Design review of a nanobody against the transcriptional antiterminator Rof

Target, Rof from Burkholderiales: MTSKAAQYSPIGCEFHDRLEDLATVRRPAQIHYRDADGMPQQRTATISDVYSRGGAEYLTLRTGETLRLDQLVEVDGAKLADYQETRSRSDA

Starting nanobody, numbered sequentially along the chain: QVQLQESGGGLVQAGGSLRLSCAASGNFDSIFVMGWYRQAPGKERELVASITDNGITNYADSVKGRFTISRDNAKNTVYLQMNSLKPEDTAVYYCAATDKPIVIGEGPDPSNMDYWGQGTQVTVSS

Co-folded model of the target and the binder:
């Protein structure tokens, strides 16, 4: 059974790289995420940094607001699930 | 546990400048956000400026271009340089900090700060 939504899983490297690229260019991105209650949310915001702290990975918005990367659903058109599925297909 | 000590408040004429200092002691490495908040008589405490441990600054619209927050890691100190002061800047200014990330949707609201200084009065006369 693959019901792992509540567990922390490392984000795929390509998705993480996309987040770092967004933080570098500093342009608004459309961020879809699940809040602490699991409810879907959407925010247009500028990512200012992506970093690790305390065994987890985070992004920080220009406002200083911070989201843990395992809360993400989609950022600027890139869906987290597609990157984890495409990593499976990579033949690597 | 973090302790905060403010200094630099006082009386100044409109158009003048002050620099507030906030020295942090204790478990400084745990601090995620530091900031300055102010409360004028009859008003709610409001954000003036904040700075995260990774250097992201945020300012209230009313102070942009006049106030600058900065951080001196060697001294564990955060500063607020206040230029072109106006009578409406009169308030008690508080240094605050938290060791928690600020959750999206909540912002650097005063209710999200865990540690507070005693406050320093800034009075701007016309």
């Amino acid at each position: 059974m693959t019901s792992k939504a509540a567990q922390y899983s490392p984000i795929g490297c390509e998705f993480h790289d996309r987040l770092e690229d967004l933080a570098t260019v500093r342009r608004p991105a459309q961020i879809h995420y699940r809040d602490a209650d699991g409810m879907p949310q959407q925010r247009t915001a500028t990512i200012s940094d992506v970093y690790s702290r305390g065994g987890a990975e985070y992004l920080t918005l220009r406002t200083g607001e911070t989201l843990r990367l395992d809360q993400l659903v989609e950022v600027d058109g890139a869906k987290l699930a597609d990157y984890q599925e495409t990593r499976s297909r990579s033949d690597a | 546990q973090v302790q905060l000590q403010e200094s630099g408040g006082g009386l100044v004429q409109a158009g003048g400048s002050l620099r507030l200092s906030c020295a942090a002691s204790g478990n400084f490495d745990s601090i995620f956000v530091m900031g300055w908040y102010r409360q004028a008589p009859g008003k709610e405490r409001e954000l003036v400026a904040s700075i995260t441990d990774n250097g992201i600054t945020n300012y209230a619209d009313s102070v942009k271009g006049r106030f600058t927050i900065s951080r001196d890691n060697a001294k564990n100190t955060v500063y607020l340089q206040m230029n072109s002061l106006k009578p409406e800047d009169t308030a008690v200014y508080y240094c605050a900090a938290t060791d928690k990330p600020i959750v999206i949707g909540e912002g650097p609201d005063p209710s999200n700060m865990d540690y507070w200084g005693q406050g320093t009065q800034v009075t701007v006369s016309s």

All structures and changes in binding described here were predicted by computation, and none was measured.

The first variant carried Gly107Thr in CDR3 of the starting nanobody, which had no reliable placement on Rof and so no assignable contacts. It was inferior by the score and was dropped. Its placement was also uncertain, leaving the result unexplained.

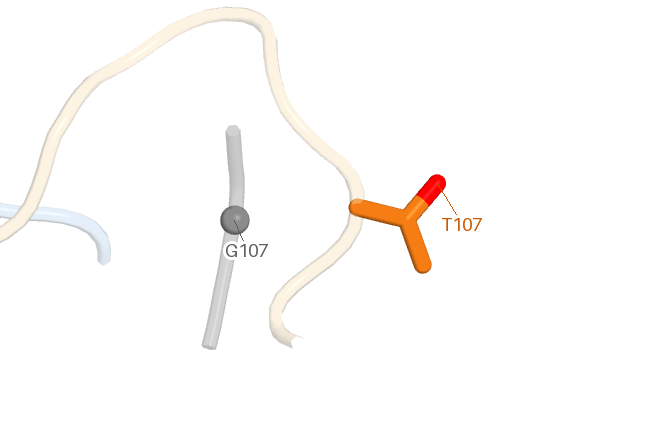
Gly107Thr, with the old binder laid onto the new pose, the old residue gray and the new one orange; target residues, blue in close-ups, are too distant to appear. The close-ups each come from a single predicted structure, whose polar contacts are dashed; the text follows the consensus of the predictions, so the two can differ.

Gly105Ala added a methyl group at another CDR3 glycine with no known contacts. This variant too scored as inferior to the baseline, and there was no dependable pose from which to infer why.

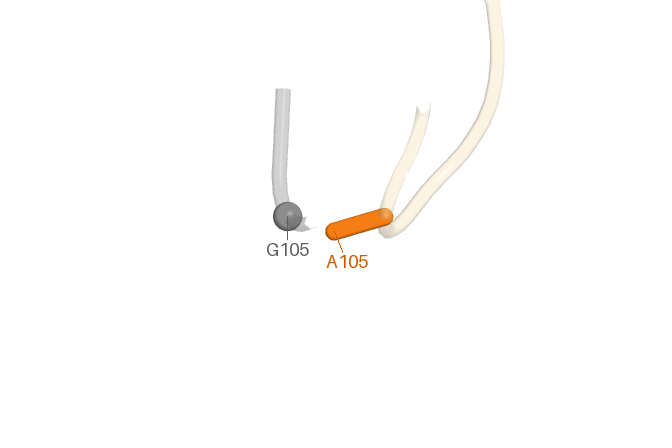
Gly105Ala, with the old binder laid onto the new pose and no target residue in range.

Pro108Tyr replaced a CDR3 proline whose contacts were likewise unknown. The variant was superior by the score and became the baseline. The nanobody now had a defined pose, with Tyr108 resting against Rof Thr63 and hydrogen bonding to its backbone. A large ring tipped with a hydroxyl may have given the loop an anchor.

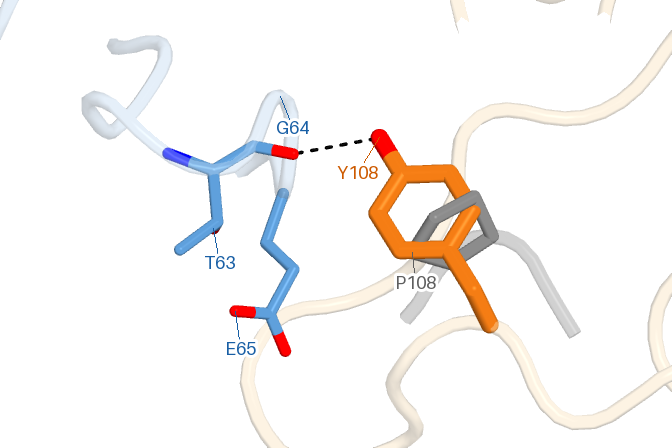
Pro108Tyr beside Rof Thr63, Gly64 and Glu65.

Glu106Trp changed a CDR3 residue that only grazed Rof Glu65. The score was essentially level, and Glu106 stayed. Tryptophan made the same marginal contact, suggesting that neither side chain contributed much to the interface.

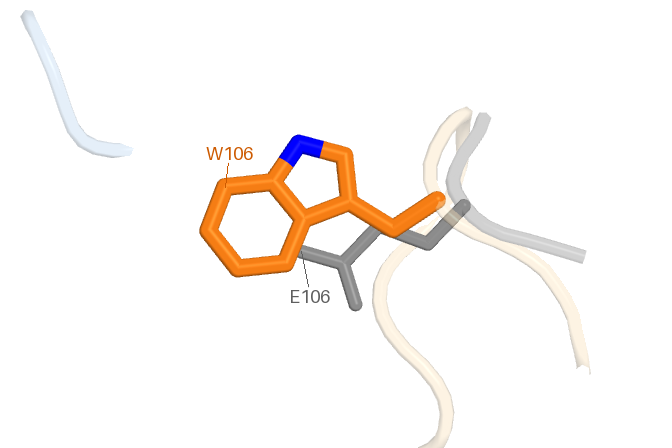
Glu106Trp, with no target residue near enough to draw.

Pro101Arg altered a CDR3 proline that lay against Rof Thr66. By the score this variant was far inferior, and it could no longer be placed reliably. The rigid proline probably held the loop in a shape that a long, flexible, charged residue did not support.

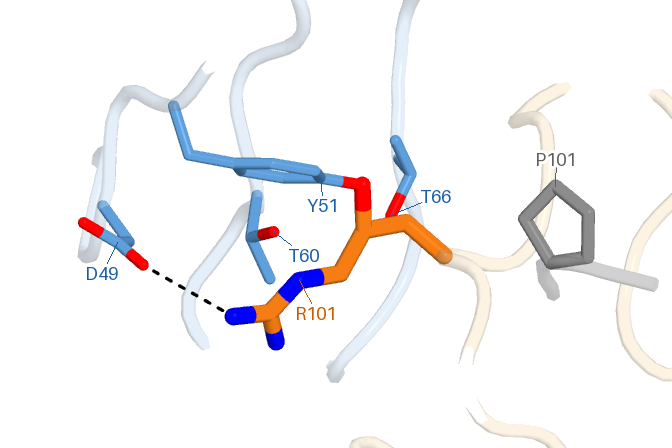
Pro101Arg with Rof Asp49, Tyr51, Thr60 and Thr66.

Tyr108Ser exchanged the ring that touched and hydrogen bonded to Rof Thr63 for a short side chain. The result was far inferior to the baseline, and the defined pose disappeared. Since neither serine nor proline supported a pose, the earlier gain likely came from tyrosine's size and reach, beyond simply removing proline or supplying a hydroxyl.

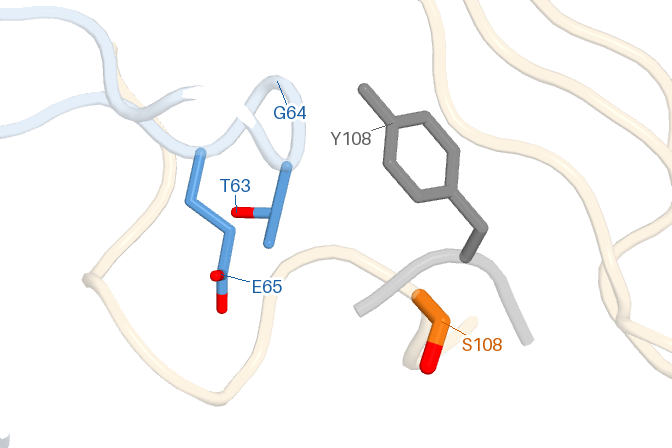
Tyr108Ser beside Rof Thr63, Gly64 and Glu65.

Val103Ser changed a CDR3 valine in faint contact with Rof Glu65 and Thr66. It proved superior by the score and was carried forward. Serine touched the same pair just as lightly, so the contacts did not explain the gain. A small polar residue may have suited a partly exposed position better.

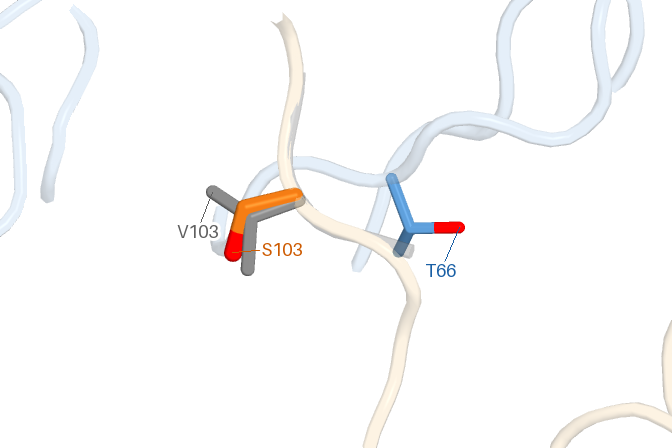
Val103Ser next to Rof Thr66.

Gly107Lys put a positive charge where the binder's glycine brushed Rof Glu65. The variant scored as inferior. Lysine formed no salt bridge or other lasting contact, and binder Ile56 lost its packing with Rof Asp49. As threonine had also been unfavorable here, the loop may have needed glycine's small size or backbone freedom.

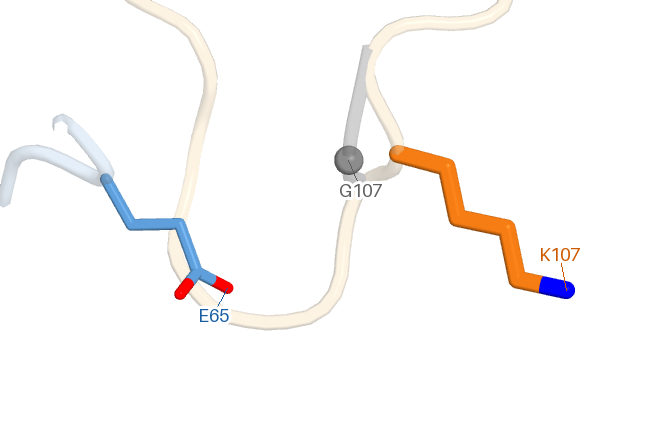
Gly107Lys near Rof Glu65.

In CDR2, Asn54Asp replaced an amide that hydrogen bonded to Rof Asp49 and Thr60 and leaned on Tyr51. The score marked it as far inferior. Asp54 held no stable contact, while binder Thr52 parted from Rof Gly64 and binder Asp53 from Rof Tyr51. New contacts by binder Ile56 and Ile104 did not compensate. Aspartate lacks the amide's hydrogen bond donor, and its charge was probably repelled by Rof Asp49.

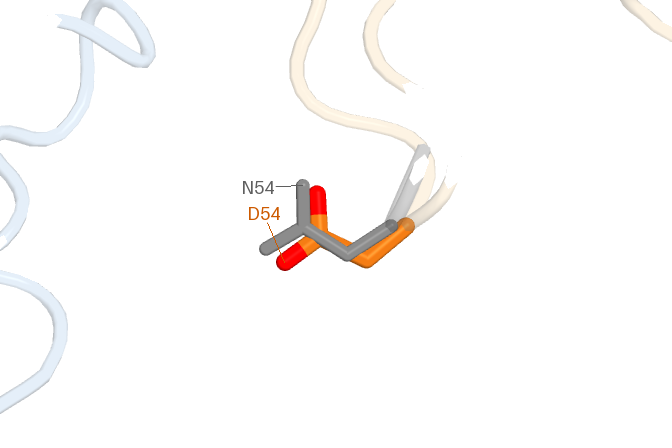
Asn54Asp, with the old binder laid onto the new pose and no target residue close enough to show.

Ser30Gln lengthened a CDR1 residue whose backbone hydrogen bonded to Rof Arg53. This variant was inferior by the score. Gln30 lay against Arg53 without that bond, and binder Ile56 traded contact with Rof Asp49 for Gly64. The longer side chain may have nudged the backbone out of bonding position.

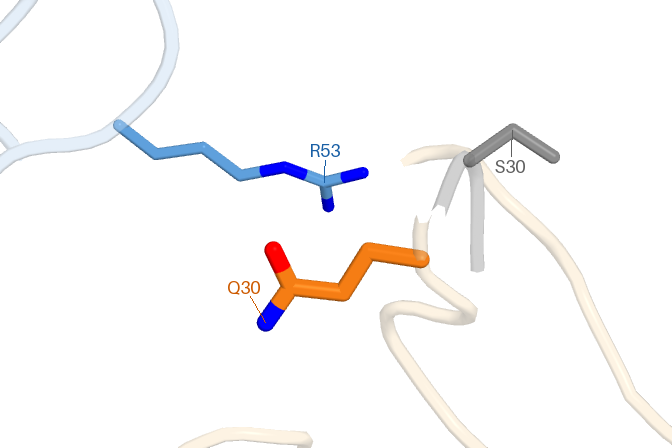
Ser30Gln beside Rof Arg53.

Ile56Asn made a polar residue of the CDR2 isoleucine that nestled among Rof Ser48, Asp49, Thr60 and Arg62. It came out far inferior to the baseline. Asn56 hydrogen bonded to Ser48 but kept packing only with Thr60. CDR3 gained hydrogen bonds, while binder Thr52 and Asp53 lost their respective contacts with Rof Gly64 and Tyr51. Although this patch of Rof is polar, broad nonpolar packing apparently seated CDR2 better than an added hydrogen bond did.

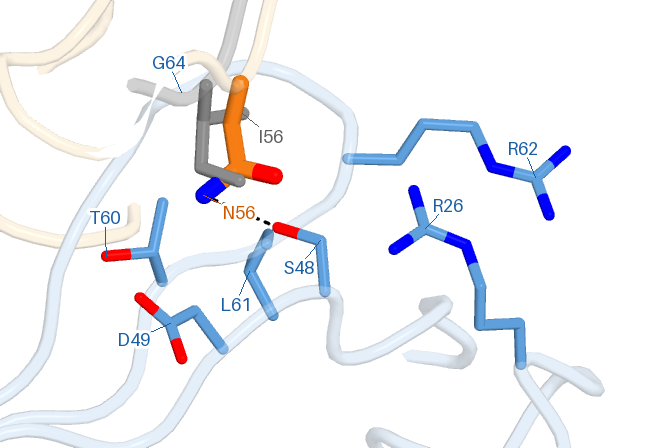
Ile56Asn among Rof residues including Ser48, Asp49, Thr60 and Arg62.

Ile104Pro changed a CDR3 residue that contacted Rof Tyr33, Arg43, Leu61, Glu65 and Leu67. Superior by the score, this variant became the baseline. Pro104 gave up Arg43, kept the other contacts and added a hydrogen bond between its backbone and Tyr33. Proline likely preserved nonpolar contact with the tyrosine and leucines while holding its carbonyl in a useful orientation.

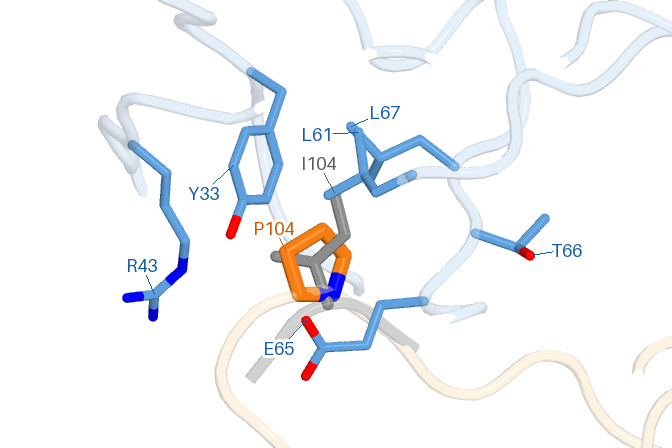
Ile104Pro with Rof Tyr33, Arg43, Leu61, Glu65, Thr66 and Leu67.

Gly105Ser added a side chain at the neighboring glycine, whose backbone hydrogen bonded to Rof Glu65. The variant was inferior by a wide margin and had no trustworthy pose. Together with the alanine result, this suggested that the position lacked room for a side chain or required a backbone shape favored by glycine.

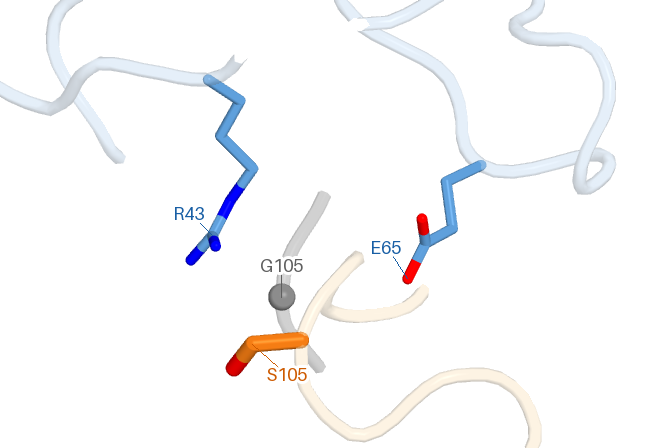
Gly105Ser laid onto the earlier design's pose, with Rof Arg43 and Glu65.

Asp29Glu extended an acidic CDR1 residue that bonded to Rof Arg53 through its backbone. Variant and baseline were comparable by the score, so Asp29 was retained. The bond persisted, although binder Tyr108 lost its packing against Rof Thr63. A contact made by the backbone plausibly tolerated either acidic side chain.

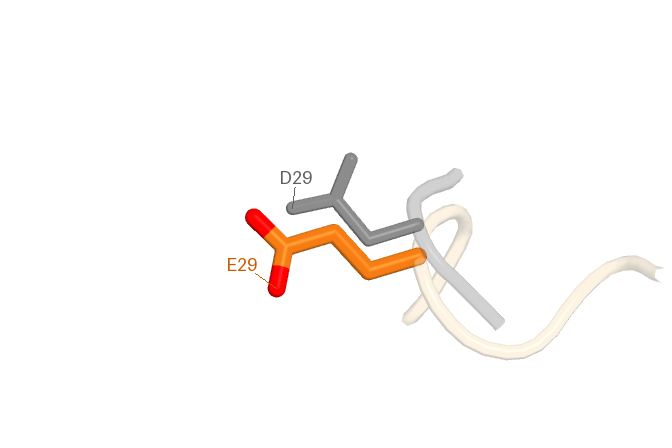
Asp29Glu, with no target residue within drawing distance.

Asn54Phe put an aromatic ring in place of the amide that bonded to Rof Asp49 and Thr60 and touched Tyr51. By the score it was far inferior. Phe54 lay against Asp49 and Thr60 without hydrogen bonds, and binder residues 29 to 31 lost their backbone bonds to Rof Arg53. Binder Asn58 and Tyr108 gained bonds to the backbone of Rof residues 63 to 65. The bulky ring may have tilted the nanobody away from Arg53.

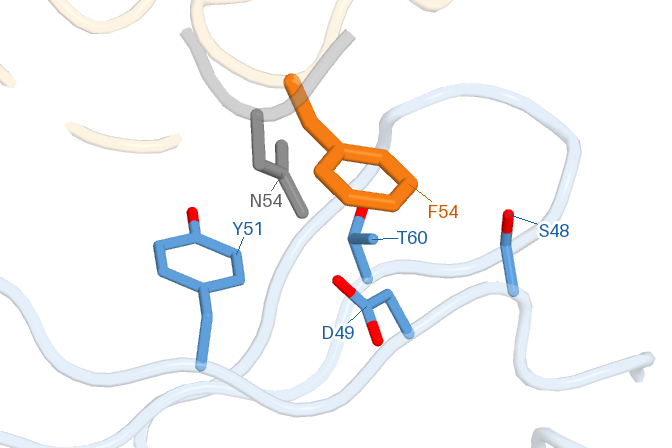
Asn54Phe with Rof Ser48, Asp49, Tyr51 and Thr60.

Asn54Ser placed a shorter, neutral polar residue at the same site facing Rof Asp49, Tyr51 and Thr60. It also scored as far inferior. Ser54 made no persistent contact, binder Asp29 and Ile31 lost their bonds to Rof Arg53, and binder Asp53 lost its bond to Tyr51. Binder Ile56 and Asn58 gained contacts with Rof Thr63. Serine was probably too short to bridge Asp49 and Thr60, a bridge that all three replacements lacked.

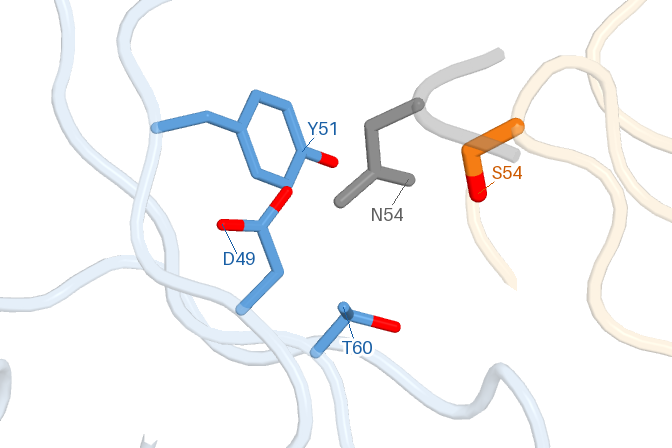
Asn54Ser near Rof Asp49, Tyr51 and Thr60.

The best design was Val103Ser/Ile104Pro/Pro108Tyr. It was far superior to the starting nanobody by the score, and its interface was predicted with moderate confidence.

Its sequence: QVQLQESGGGLVQAGGSLRLSCAASGNFDSIFVMGWYRQAPGKERELVASITDNGITNYADSVKGRFTISRDNAKNTVYLQMNSLKPEDTAVYYCAATDKPISPGEGYDPSNMDYWGQGTQVTVSS

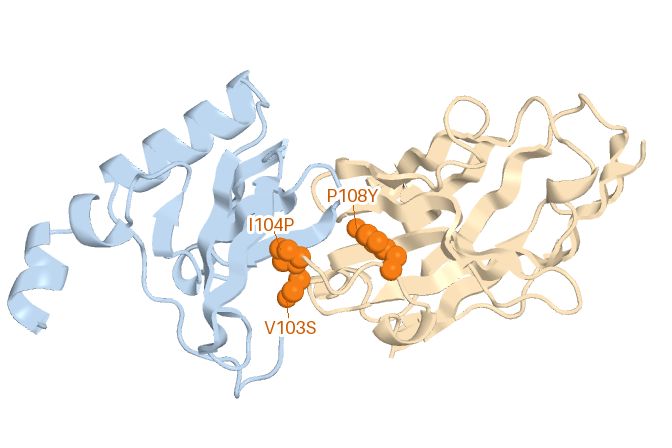
The whole final complex, with Rof pale blue, the nanobody pale orange and the side chains that differ from the start as orange spheres.

The predictions favored a binder that engaged Rof's strands and the loop at Arg62 and Thr63 with all three CDRs. In CDR2 they favored an amide at position 54, bridging Rof Asp49 and Thr60, and a nonpolar side chain such as isoleucine at 56. Binder Asp53, which was never varied, hydrogen bonded to Rof Tyr51 and formed a salt bridge with Rof Arg53. The backbone of binder residues 29 to 31 held that same arginine, with either acidic residue accepted at 29 and serine preferred over glutamine at 30.

In CDR3 the predictions favored proline at 101 against Rof Thr66, proline at 104 against Rof Tyr33, Leu61 and Leu67, and tyrosine at 108 on Rof Thr63. They also favored glycines at 105 and 107, whose backbones bonded to Rof Glu65. Serine was preferred over valine at 103, and position 106 accepted glutamate or tryptophan. For predicted binding, the changes to avoid were adding side chains at those glycines, putting arginine at 101, shrinking Tyr108, making Ile56 polar and replacing Asn54.